# Tuning an antibody against a DUF7878 protein

The target is a DUF7878 domain-containing protein from a Chloroflexota bacterium, and the sequence used may be one domain of it. Its binding site consists mostly of loops rich in glutamate and aspartate, with a few strand residues and part of a helix.

Target sequence: MISIDFRDARIDGRRPTERHEVLLRIVARLVVTDDGTELFAESEFPIVELAQHLWRWLRVGAVNNSGFTYKSMESEQEDLLWFARESDGWSIGSADRKIAAGVRLEEIRTASERFVDRVSVEIPGSLGVPVRDVIVGS

Starting antibody Fv: VH: QVQLVQSGAEVKKPGASVKVSCKASGYTFSSYGMHWVRQAPGQGLEWIGKIFPSSGKTHFNQKFEDRATLTVDRSTSTVYMELSSLRSEDTAVYYCAKQRRFRLDYWGQGTTVTVSS VL: DIQMTQSPSSLSASVGDRVTITCRTSGNILFALAWYQQKPGKAPKLLIYNADALEDAVPSRFSGSGSGTDYTLTISSLQPEDFATYYCQHYYKGRITFGGGTKVEIK

Backbone model:
Amino acid sequence: MISIDFRDARIDGRRPTERHEVLLRIVARLVVTDDGTELFAESEFPIVELAQHLWRWLRVGAVNNSGFTYKSMESEQEDLLWFARESDGWSIGSADRKIAAGVRLEEIRTASERFVDRVSVEIPGSLGVPVRDVIVGS
Amino acid sequence: QVQLVQSGAEVKKPGASVKVSCKASGYTFSSYGMHWVRQAPGQGLEWIGKIFPSSGKTHFNQKFEDRATLTVDRSTSTVYMELSSLRSEDTAVYYCAKQRRFRLDYWGQGTTVTVSS
Amino acid sequence: DIQMTQSPSSLSASVGDRVTITCRTSGNILFALAWYQQKPGKAPKLLIYNADALEDAVPSRFSGSGSGTDYTLTISSLQPEDFATYYCQHYYKGRITFGGGTKVEIK
């Protein structure tokens, strides 16, 4: 079963006070696993920005069977996490690498919902930074 | 550990071309942009451009756009910078550098290119 | 393009001095600014990123500050190994610009 998790969350530099700082200064090691086997990991990942993008996709894109591509507000071209519909299920990838294939959309949705919920609860609890209004919009 | 190892020093005549290589190891090569930066003797750092290894997409400083070419060999995790129509003012140390978000976190050792008659 | 002005271009200082170097940008770059140290014959070394975040293994006497258009690198107590040239660098829309550099020399 696919899981999207993070480890070692921290604030990079000064405590964020502006919206863009909340999105970008809170980083962690992002980890994608399948039944506990690590398929992908990336350090210094802006997990609050990822949670915001996944929240938006869950509300519209996932419902419409549309793909997902994480595009950071700074980076135009490093698609460090994407989900794509293919003929035999869904794929999960990073840049030009396919991390997993033949995945059910329901697994990806569940992993994404759990990730968003974990960020929304654990970051205020461990780092003292409110993130809900940033993740779910204005 | 991340390493960027560049090819050796070059001596060229005006009007020639030079191709410098940068072999990367210790990280997921396709996930990060690779930049090229030069430094003429006694001068500051000058950004030449970058390439994304996954797509091959490039961005250039306008000054170099018509003379610089960046390419990648994904099978060897190597980036190449070629500068054509060389002039004496192209004499410099050329660095490759790995992008991490807003910064260049790892640099190659530098390649000295000398353009002289 | 976002222009950068780094000042001073050079300074003389003694061991133990507090040193301050500034970079000013022509437009708001949020906090996408880095500082590098370069010693003669060596590649630049990253010190500070995101305006104020210290790179791993960099001594705590180095600090960065600023936002928007005005940024500062501070060395709180200059050490013999800190005599070098320092560069600021911004990132904006896929492009990088370096400041002109500040040479820190022994007095």
């Amino acid at each position: 079963m696919i899981s999207i998790d993070f480890r070692d969350a921290r604030i990079d530099g000064r405590r964020p006070t502006e919206r863009h700082e909340v999105l970008l200064r809170i980083v962690a090691r992002l980890v994608v696993t399948d039944d506990g086997t690590e398929l992908f990991a990336e350090s210094e990942f802006p997990i609050v920005e990822l949670a915001q993008h996944l929240w938006r996709w869950l509300r519209v894109g996932a419902v419409n069977n549309s793909g997902f591509t994480y595009k950071s507000m700074e980076s135009e071209q490093e698609d460090l996490l994407w989900f794509a519909r293919e003929s035999d299920g869904w794929s999960i990838g990073s840049a030009d690498r396919k991390i997993a294939a033949g995945v059910r959309l329901e697994e990806i949705r569940t992993a994404s919902e759990r990730f968003v919920d974990r960020v929304s609860v654990e970051i205020p609890g461990s780092l003292g930074v409110p993130v809900r209004d940033v993740i779910v919009g204005s | 550990q991340v390493q960027l190892v560049q090819s050796g020093a070059e001596v060229k005549k005006p009007g020639a071309s030079v191709k410098v290589s940068c072999k990367a190891s210790g990280y997921t090569f396709s996930s990060y942009g690779m930049h090229w930066v030069r430094q003429a003797p006694g001068q500051g750092l000058e950004w030449i451009g970058k390439i994304f290894p996954s797509s091959g997409k490039t961005h250039f400083n306008q000054k170099f756009e018509d003379r610089a070419t960046l390419t990648v060999d994904r099978s060897t995790s190597t980036v190449y910078m070629e500068l054509s129509s060389l002039r004496s003012e192209d004499t410099a140390v050329y660095y490759c550098a790995k992008q991490r978000r807003f910064r260049l976190d790892y640099w190659g050792q530098g390649t000295t290119v000398t353009v002289s008659s | 393009d976002i222009q950068m002005t780094q000042s001073p271009s050079s300074l003389s200082a003694s061991v133990g001095d507090r040193v301050t170097i500034t970079c000013r940008t022509s437009g708001n770059i949020l906090f996408a600014l880095a500082w590098y140290q370069q010693k003669p014959g060596k590649a630049p070394k990253l010190l500070i990123y995101n305006a104020d975040a210290l790179e791993d293994a960099v001594p705590s006497r180095f600090s960065g500050s600023g936002s928007g258009t005005d940024y500062t690198l501070t060395i709180s107590s200059l050490q013999p190994e800190d005599f070098a040239t320092y560069y600021c660098q911004h990132y904006y829309k896929g492009r990088i610009t370096f400041g002109g550099g500040t040479k820190v020399e022994i007095k």

Residues are numbered sequentially along each chain, not by an antibody scheme. All structures and outcomes here are computed predictions, untested by experiment.

## Trial 1: heavy-chain S31L

Problem: Heavy-chain Ser31, in CDR-H1, only grazes target Glu78, Leu80 and Ser94. Does S31L reduce predicted binding relative to the starting design?

Solution: No, it increases it. Leucine rests against target Glu42 and Ser94, probably covering surface that serine is too short to reach. The substitution is carried forward.

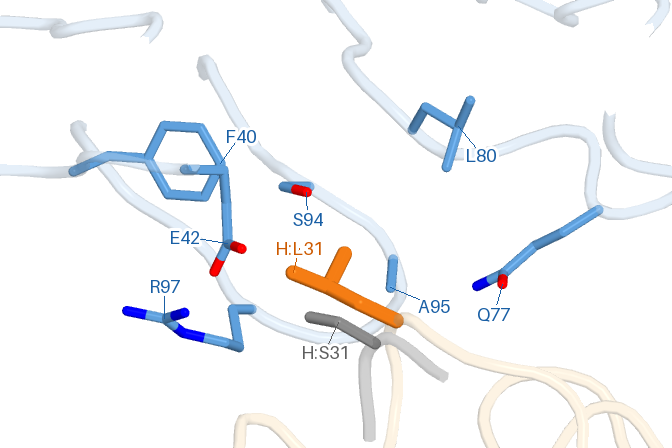
Heavy-chain S31L, with the old side chain in gray, the new one in orange and target residues, including Glu42, Leu80 and Ser94, in blue. In every panel, a dashed line is a polar contact in that particular model; the discussion ignores those that don't recur across predictions.

## Trial 2: heavy-chain R101P

Problem: Heavy-chain Arg101, in CDR-H3, forms salt bridges with target Glu44 and Glu74 and hydrogen-bonds to the backbone of target Leu24. What is the predicted binding outcome of R101P?

Solution: A large reduction, and the antibody can no longer be placed reliably. Proline offers neither charge nor a hydrogen-bond donor, and it may also distort the loop. Arginine stays.

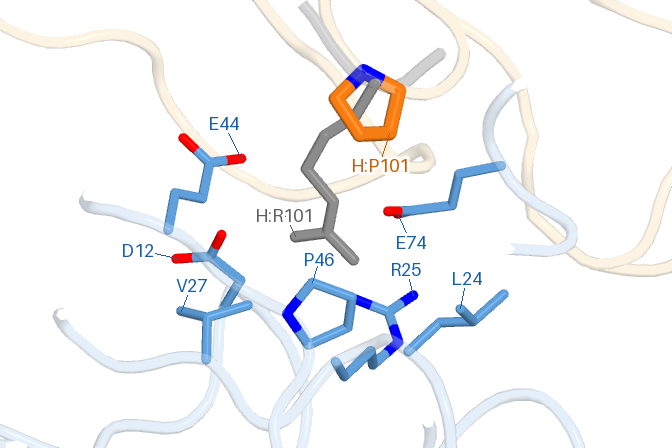
Heavy-chain R101P, overlaid on the earlier design's pose, near target Leu24, Glu44 and Glu74.

## Trial 3: heavy-chain S54D

Problem: Heavy-chain Ser54, in CDR-H2, lies against target Asp96. Does S54D compromise modelled binding relative to the best design so far?

Solution: Yes, severely, and no dependable bound arrangement emerges. The added negative charge is probably repelled by target Asp96 and nearby Glu78 and Asp79. The substitution is dropped.

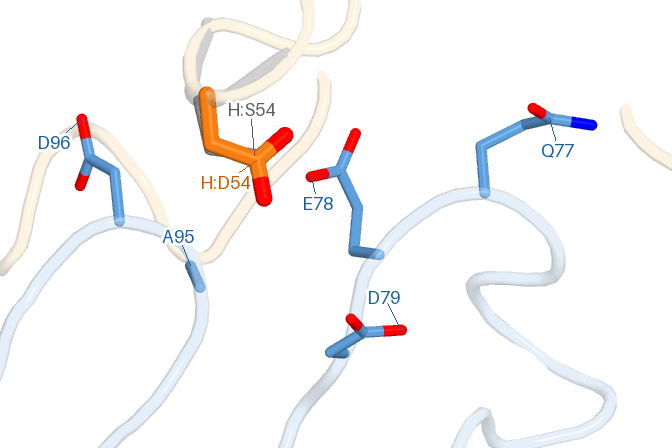
Heavy-chain S54D near target Glu78, Asp79 and Asp96.

## Trial 4: light-chain K93F

Problem: Light-chain Lys93, in CDR-L3, just brushes target Glu76. Would K93F likely compromise the antibody's hold on the target?

Solution: Yes, the predicted hold is far weaker, so lysine stays. Phenylalanine makes equally faint contact, leaving the drop unexplained by contacts alone. Lysine may supply longer-range attraction to this acidic loop.

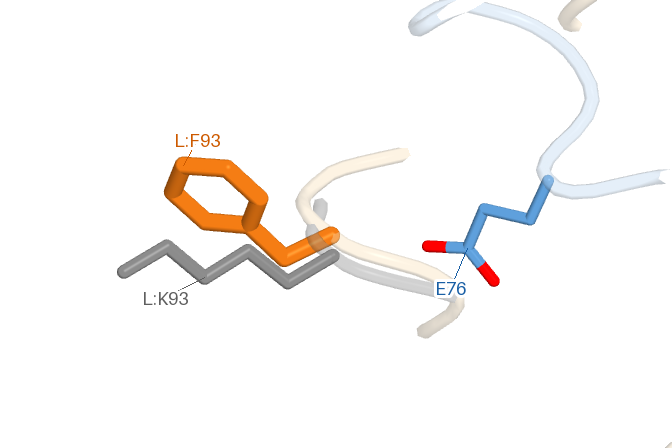
Light-chain K93F beside target Glu76.

## Trial 5: light-chain Y49N

Problem: Light-chain Tyr49, a framework residue, leans on target Asp12 and hydrogen-bonds to it. Imagine the best design so far changed only by Y49N. How would its affinity compare?

Solution: Its predicted affinity is lower. Asparagine hardly reaches target Asp12, suggesting that a polar group here needs tyrosine's length to be useful. Tyrosine stays.

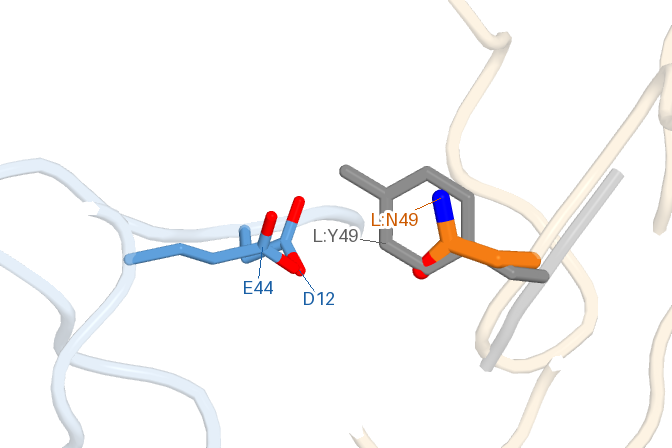
Light-chain Y49N near target Asp12 and Glu44.

## Trial 6: light-chain Y91D

Problem: Light-chain Tyr91, in CDR-L3, hydrogen-bonds to the backbone of target Glu74. Does Y91D raise, lower or preserve predicted binding?

Solution: It lowers it sharply and is discarded. Aspartate makes no lasting target contact. The likely costs are the lost hydrogen bond and a negative charge near target Glu74 and Glu76.

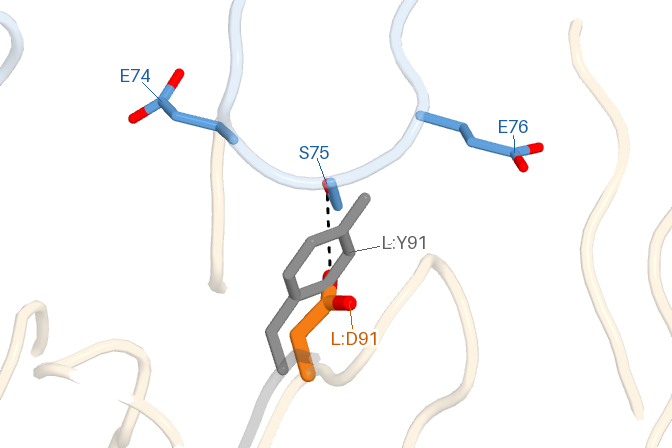
Light-chain Y91D near target Glu74, Ser75 and Glu76.

## Trial 7: light-chain Y49L

Problem: Light-chain Tyr49 meets target Asp12 through both packing and a hydrogen bond. Does Y49L reduce predicted binding?

Solution: Yes, greatly, and the antibody's placement becomes uncertain. Leucine is hydrophobic but lacks the ring and hydroxyl. Together with Y49N, this suggests that neither polarity nor hydrophobicity alone replaces tyrosine, which is retained.

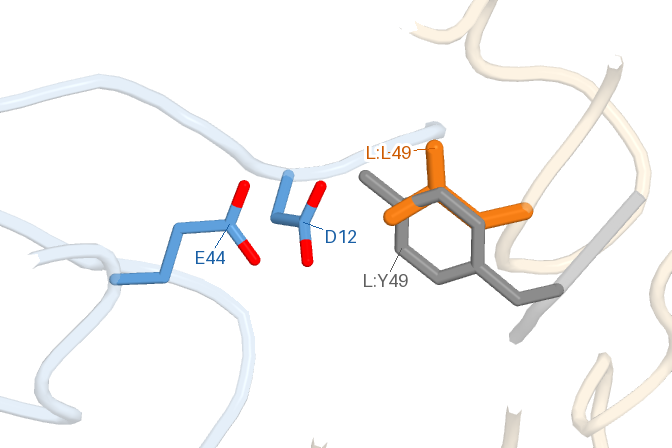
Light-chain Y49L near target Asp12 and Glu44.

## Trial 8: light-chain G94S

Problem: Light-chain Gly94, in CDR-L3, has no consistent contact with the target. What is the computed binding outcome of G94S?

Solution: No meaningful shift. Serine adds a hydrogen bond to target Glu76, but this may merely replace bonds that both groups otherwise make with water. Glycine stays.

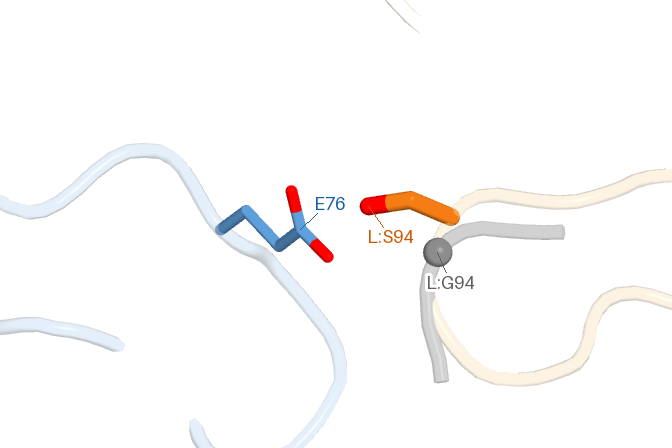
Light-chain G94S beside target Glu76.

## Trial 9: heavy-chain R101Y

Problem: Heavy-chain Arg101 pairs with target Glu44 and Glu74 and bonds to the target's Leu24 backbone. Does R101Y compromise predicted binding relative to the best design so far?

Solution: Yes, by a wide margin, with no trustworthy pose for the complex. Tyrosine is large and can donate a hydrogen bond, but it is neutral, so positive charge probably matters between these glutamates. Arginine is kept.

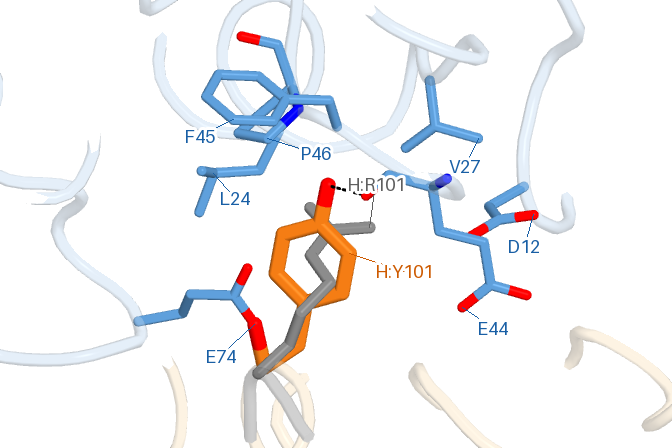
Heavy-chain R101Y near target Leu24, Glu44, Pro46 and Glu74.

## Trial 10: heavy-chain R101K + light-chain D52Y

Problem: Heavy-chain Arg101 bridges target Glu44 and Glu74. Light-chain Asp52, in CDR-L2, forms salt bridges with target Arg14 and Arg25 and hydrogen-bonds to the Arg14 backbone. Would R101K + D52Y likely compromise the antibody's hold?

Solution: Yes, the modelled hold is much weaker, and neither substitution is kept. Lysine preserves both salt bridges, though its backbone partner shifts from target Leu24 to Glu44. Tyrosine only rests against target Arg14.

Other contacts rearrange: heavy-chain Lys50 gains a salt bridge to target Glu76, for example, while heavy-chain Arg100 loses one to target Glu44. Losing the aspartate's charge pairs is a plausible cause, but neither substitution is tested alone.

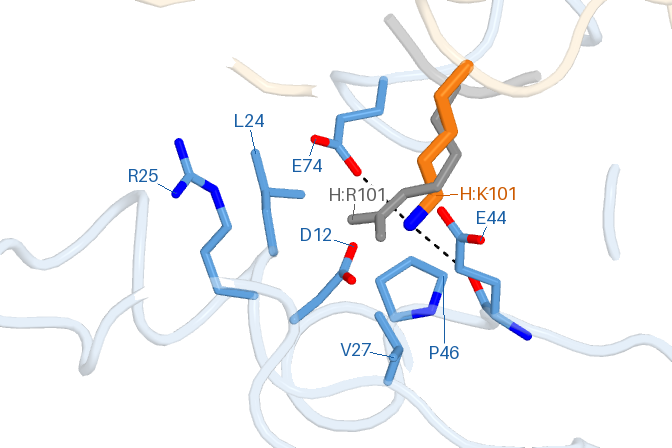
Heavy-chain R101K near target Leu24, Glu44 and Glu74.

## Trial 11: heavy-chain L31N

Problem: Heavy-chain Leu31 sits against target Glu42 and Ser94. Imagine a version differing from the best design so far only by L31N. How would its affinity compare?

Solution: Lower affinity is predicted. Asparagine hydrogen-bonds to target Glu42 and, through its own backbone, to target Gln77. These bonds apparently do not repay the loss of nonpolar packing, so leucine stays.

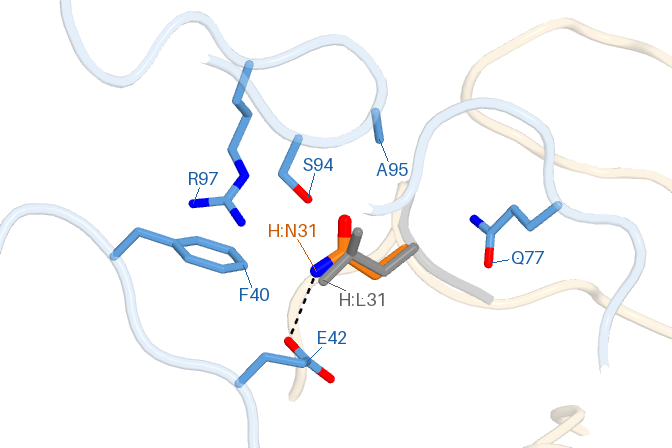
Heavy-chain L31N near target Glu42, Gln77 and Ser94.

## Trial 12: heavy-chain F52N

Problem: Heavy-chain Phe52, in CDR-H2, lies across target Glu76 and Gln77. Does F52N raise, lower or preserve computed binding?

Solution: It preserves it. Asparagine hydrogen-bonds to target Gln77 and the Glu76 backbone. On this polar loop, those bonds seem a roughly even trade for the ring's packing. The substitution is not adopted.

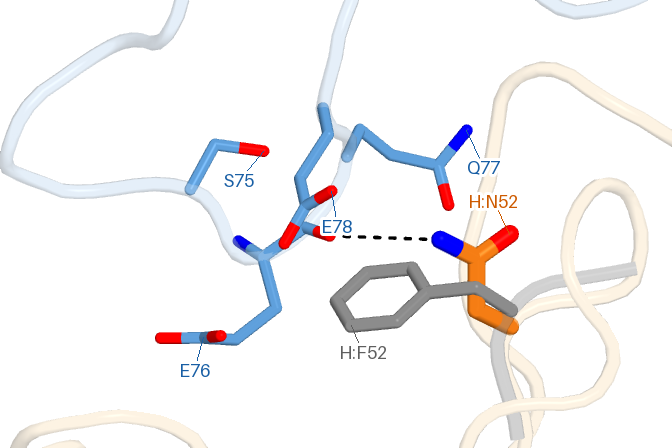
Heavy-chain F52N near target Glu76, Gln77 and Glu78.

## Trial 13: heavy-chain M34I

Problem: Heavy-chain Met34, in CDR-H1, makes no sustained target contact. Does M34I reduce predicted binding?

Solution: No, binding holds. Isoleucine also stays clear of the target, which probably explains the lack of effect, although a backbone hydrogen bond from light-chain Gly66 to target Arg14 disappears. Methionine is retained.

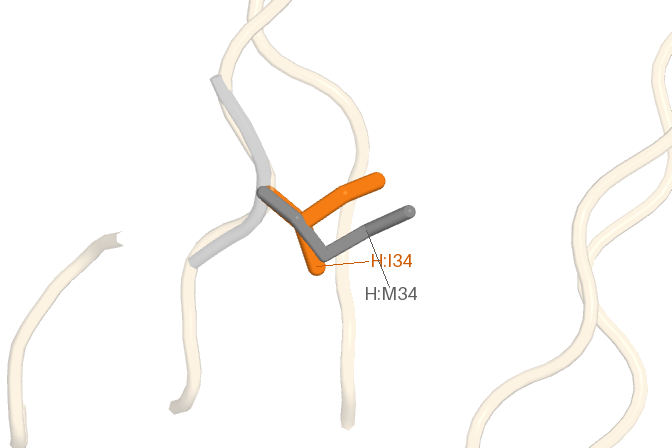
Heavy-chain M34I, with no target residue close enough to draw.

## Trial 14: light-chain N50Y

Problem: Light-chain Asn50, in CDR-L2, uses its backbone to hydrogen-bond to target Arg25. What is the expected binding outcome of N50Y?

Solution: No meaningful shift, so asparagine stays. Tyrosine keeps that bond, contacts target Asp12, Arg25 and Glu74, and hydrogen-bonds to Glu74. Heavy-chain Arg101 also meets target Pro46. The cost of displacing water from charged groups may cancel these additions.

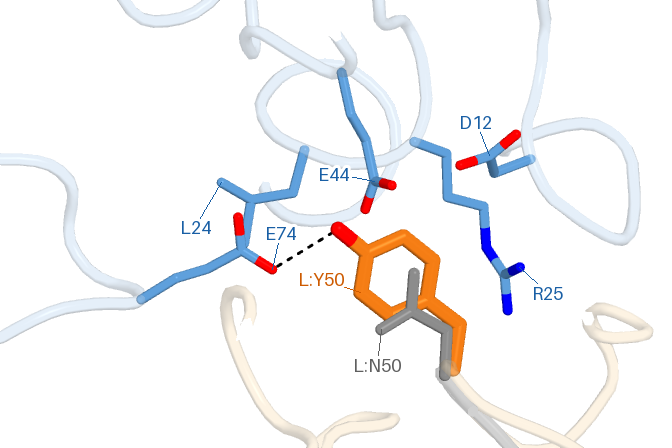
Light-chain N50Y near target Asp12, Arg25 and Glu74.

## Trial 15: heavy-chain F29S

Problem: Heavy-chain Phe29, in CDR-H1, has no stable contact with the target. Does F29S compromise predicted binding relative to the best design so far?

Solution: No, it improves it and is carried forward. Serine hydrogen-bonds to target Glu42, while heavy-chain Tyr32 and Ser30 lose their bonds to target Glu42 and Asp96, respectively. Heavy-chain Leu31 trades target Ser94 for Leu80, and heavy-chain His59 gains packing and a hydrogen bond with target Gln77. Removing the bulky ring may let the loop settle differently, so the benefit could extend beyond serine's own bond.

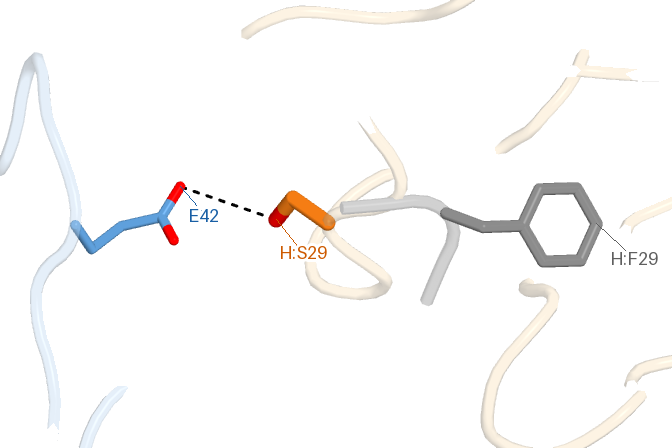
Heavy-chain F29S beside target Glu42, with the old binder overlaid on the new pose.

## Trial 16: heavy-chain S54G + light-chain A32F

Problem: Heavy-chain Ser54 now hydrogen-bonds to target Glu78 and touches target Asp96. Light-chain Ala32, in CDR-L1, has no persistent target contact. Would S54G + A32F likely compromise the antibody's hold?

Solution: Unlikely; the hold is predicted to tighten, and both are kept. Glycine only skims target Asp96, while phenylalanine settles against target Leu24. Light-chain Asp52 loses its salt bridge to target Arg14, and light-chain Gly94 loses a backbone hydrogen bond to target Glu76. The new hydrophobic contact may outweigh these losses, or glycine may relax its loop, but the paired trial cannot apportion credit.

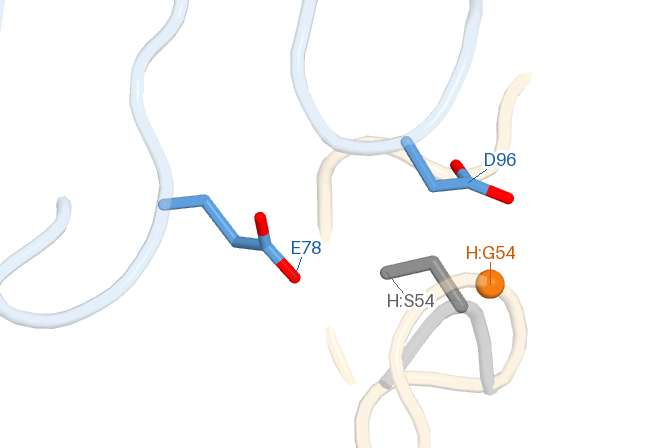
Heavy-chain S54G near target Glu78 and Asp96.

## The resulting design

The overall best design comes from trial 16 and carries heavy-chain F29S + S31L + S54G and light-chain A32F. Its predicted binding is far better than the starting design's, and its interface is modelled with confidence.

Final sequence: VH: QVQLVQSGAEVKKPGASVKVSCKASGYTSSLYGMHWVRQAPGQGLEWIGKIFPGSGKTHFNQKFEDRATLTVDRSTSTVYMELSSLRSEDTAVYYCAKQRRFRLDYWGQGTTVTVSS VL: DIQMTQSPSSLSASVGDRVTITCRTSGNILFFLAWYQQKPGKAPKLLIYNADALEDAVPSRFSGSGSGTDYTLTISSLQPEDFATYYCQHYYKGRITFGGGTKVEIK

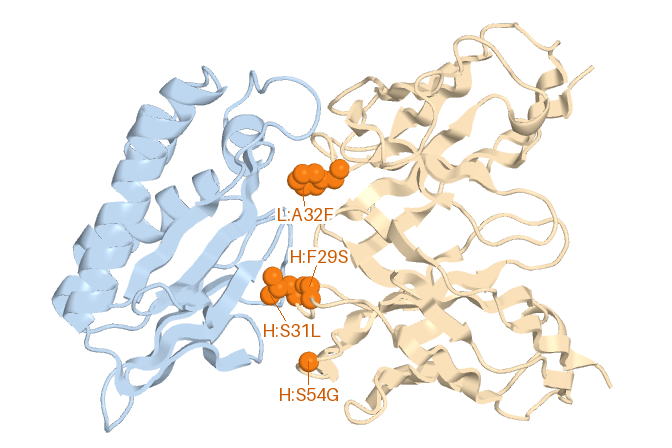
The whole final complex, with the target pale blue, the antibody pale orange and side chains that differ from the start as orange spheres.

## What this target wants

The predictions favor positive charge against the acidic center of the site. Heavy-chain Arg100, Arg101 and Arg103 pair with target Glu42, Glu74 and Glu44, respectively, though only Arg101 is probed by substitution. Lysine is preferred over phenylalanine at light-chain 93, near target Glu76. At the basic patch the charges reverse, with light-chain Asp52 pairing with target Arg25.

Around these charges, the predictions favor tyrosines at light-chain 49 and 91, which reach target Asp12 and the Glu74 backbone. They also favor a small polar serine at heavy-chain 29 and a nonpolar leucine at heavy-chain 31, both meeting target Glu42. Light-chain Leu30, Phe31 and Phe32 cover the target helix around His20 and Leu24, with Phe32 supported only in combination with heavy-chain Gly54.

They argue against placing aspartate beside the acidic loops, removing the positive charges tested, or shortening either tyrosine. Extra hydrogen bonds alone do not reliably improve predicted binding on this polar surface.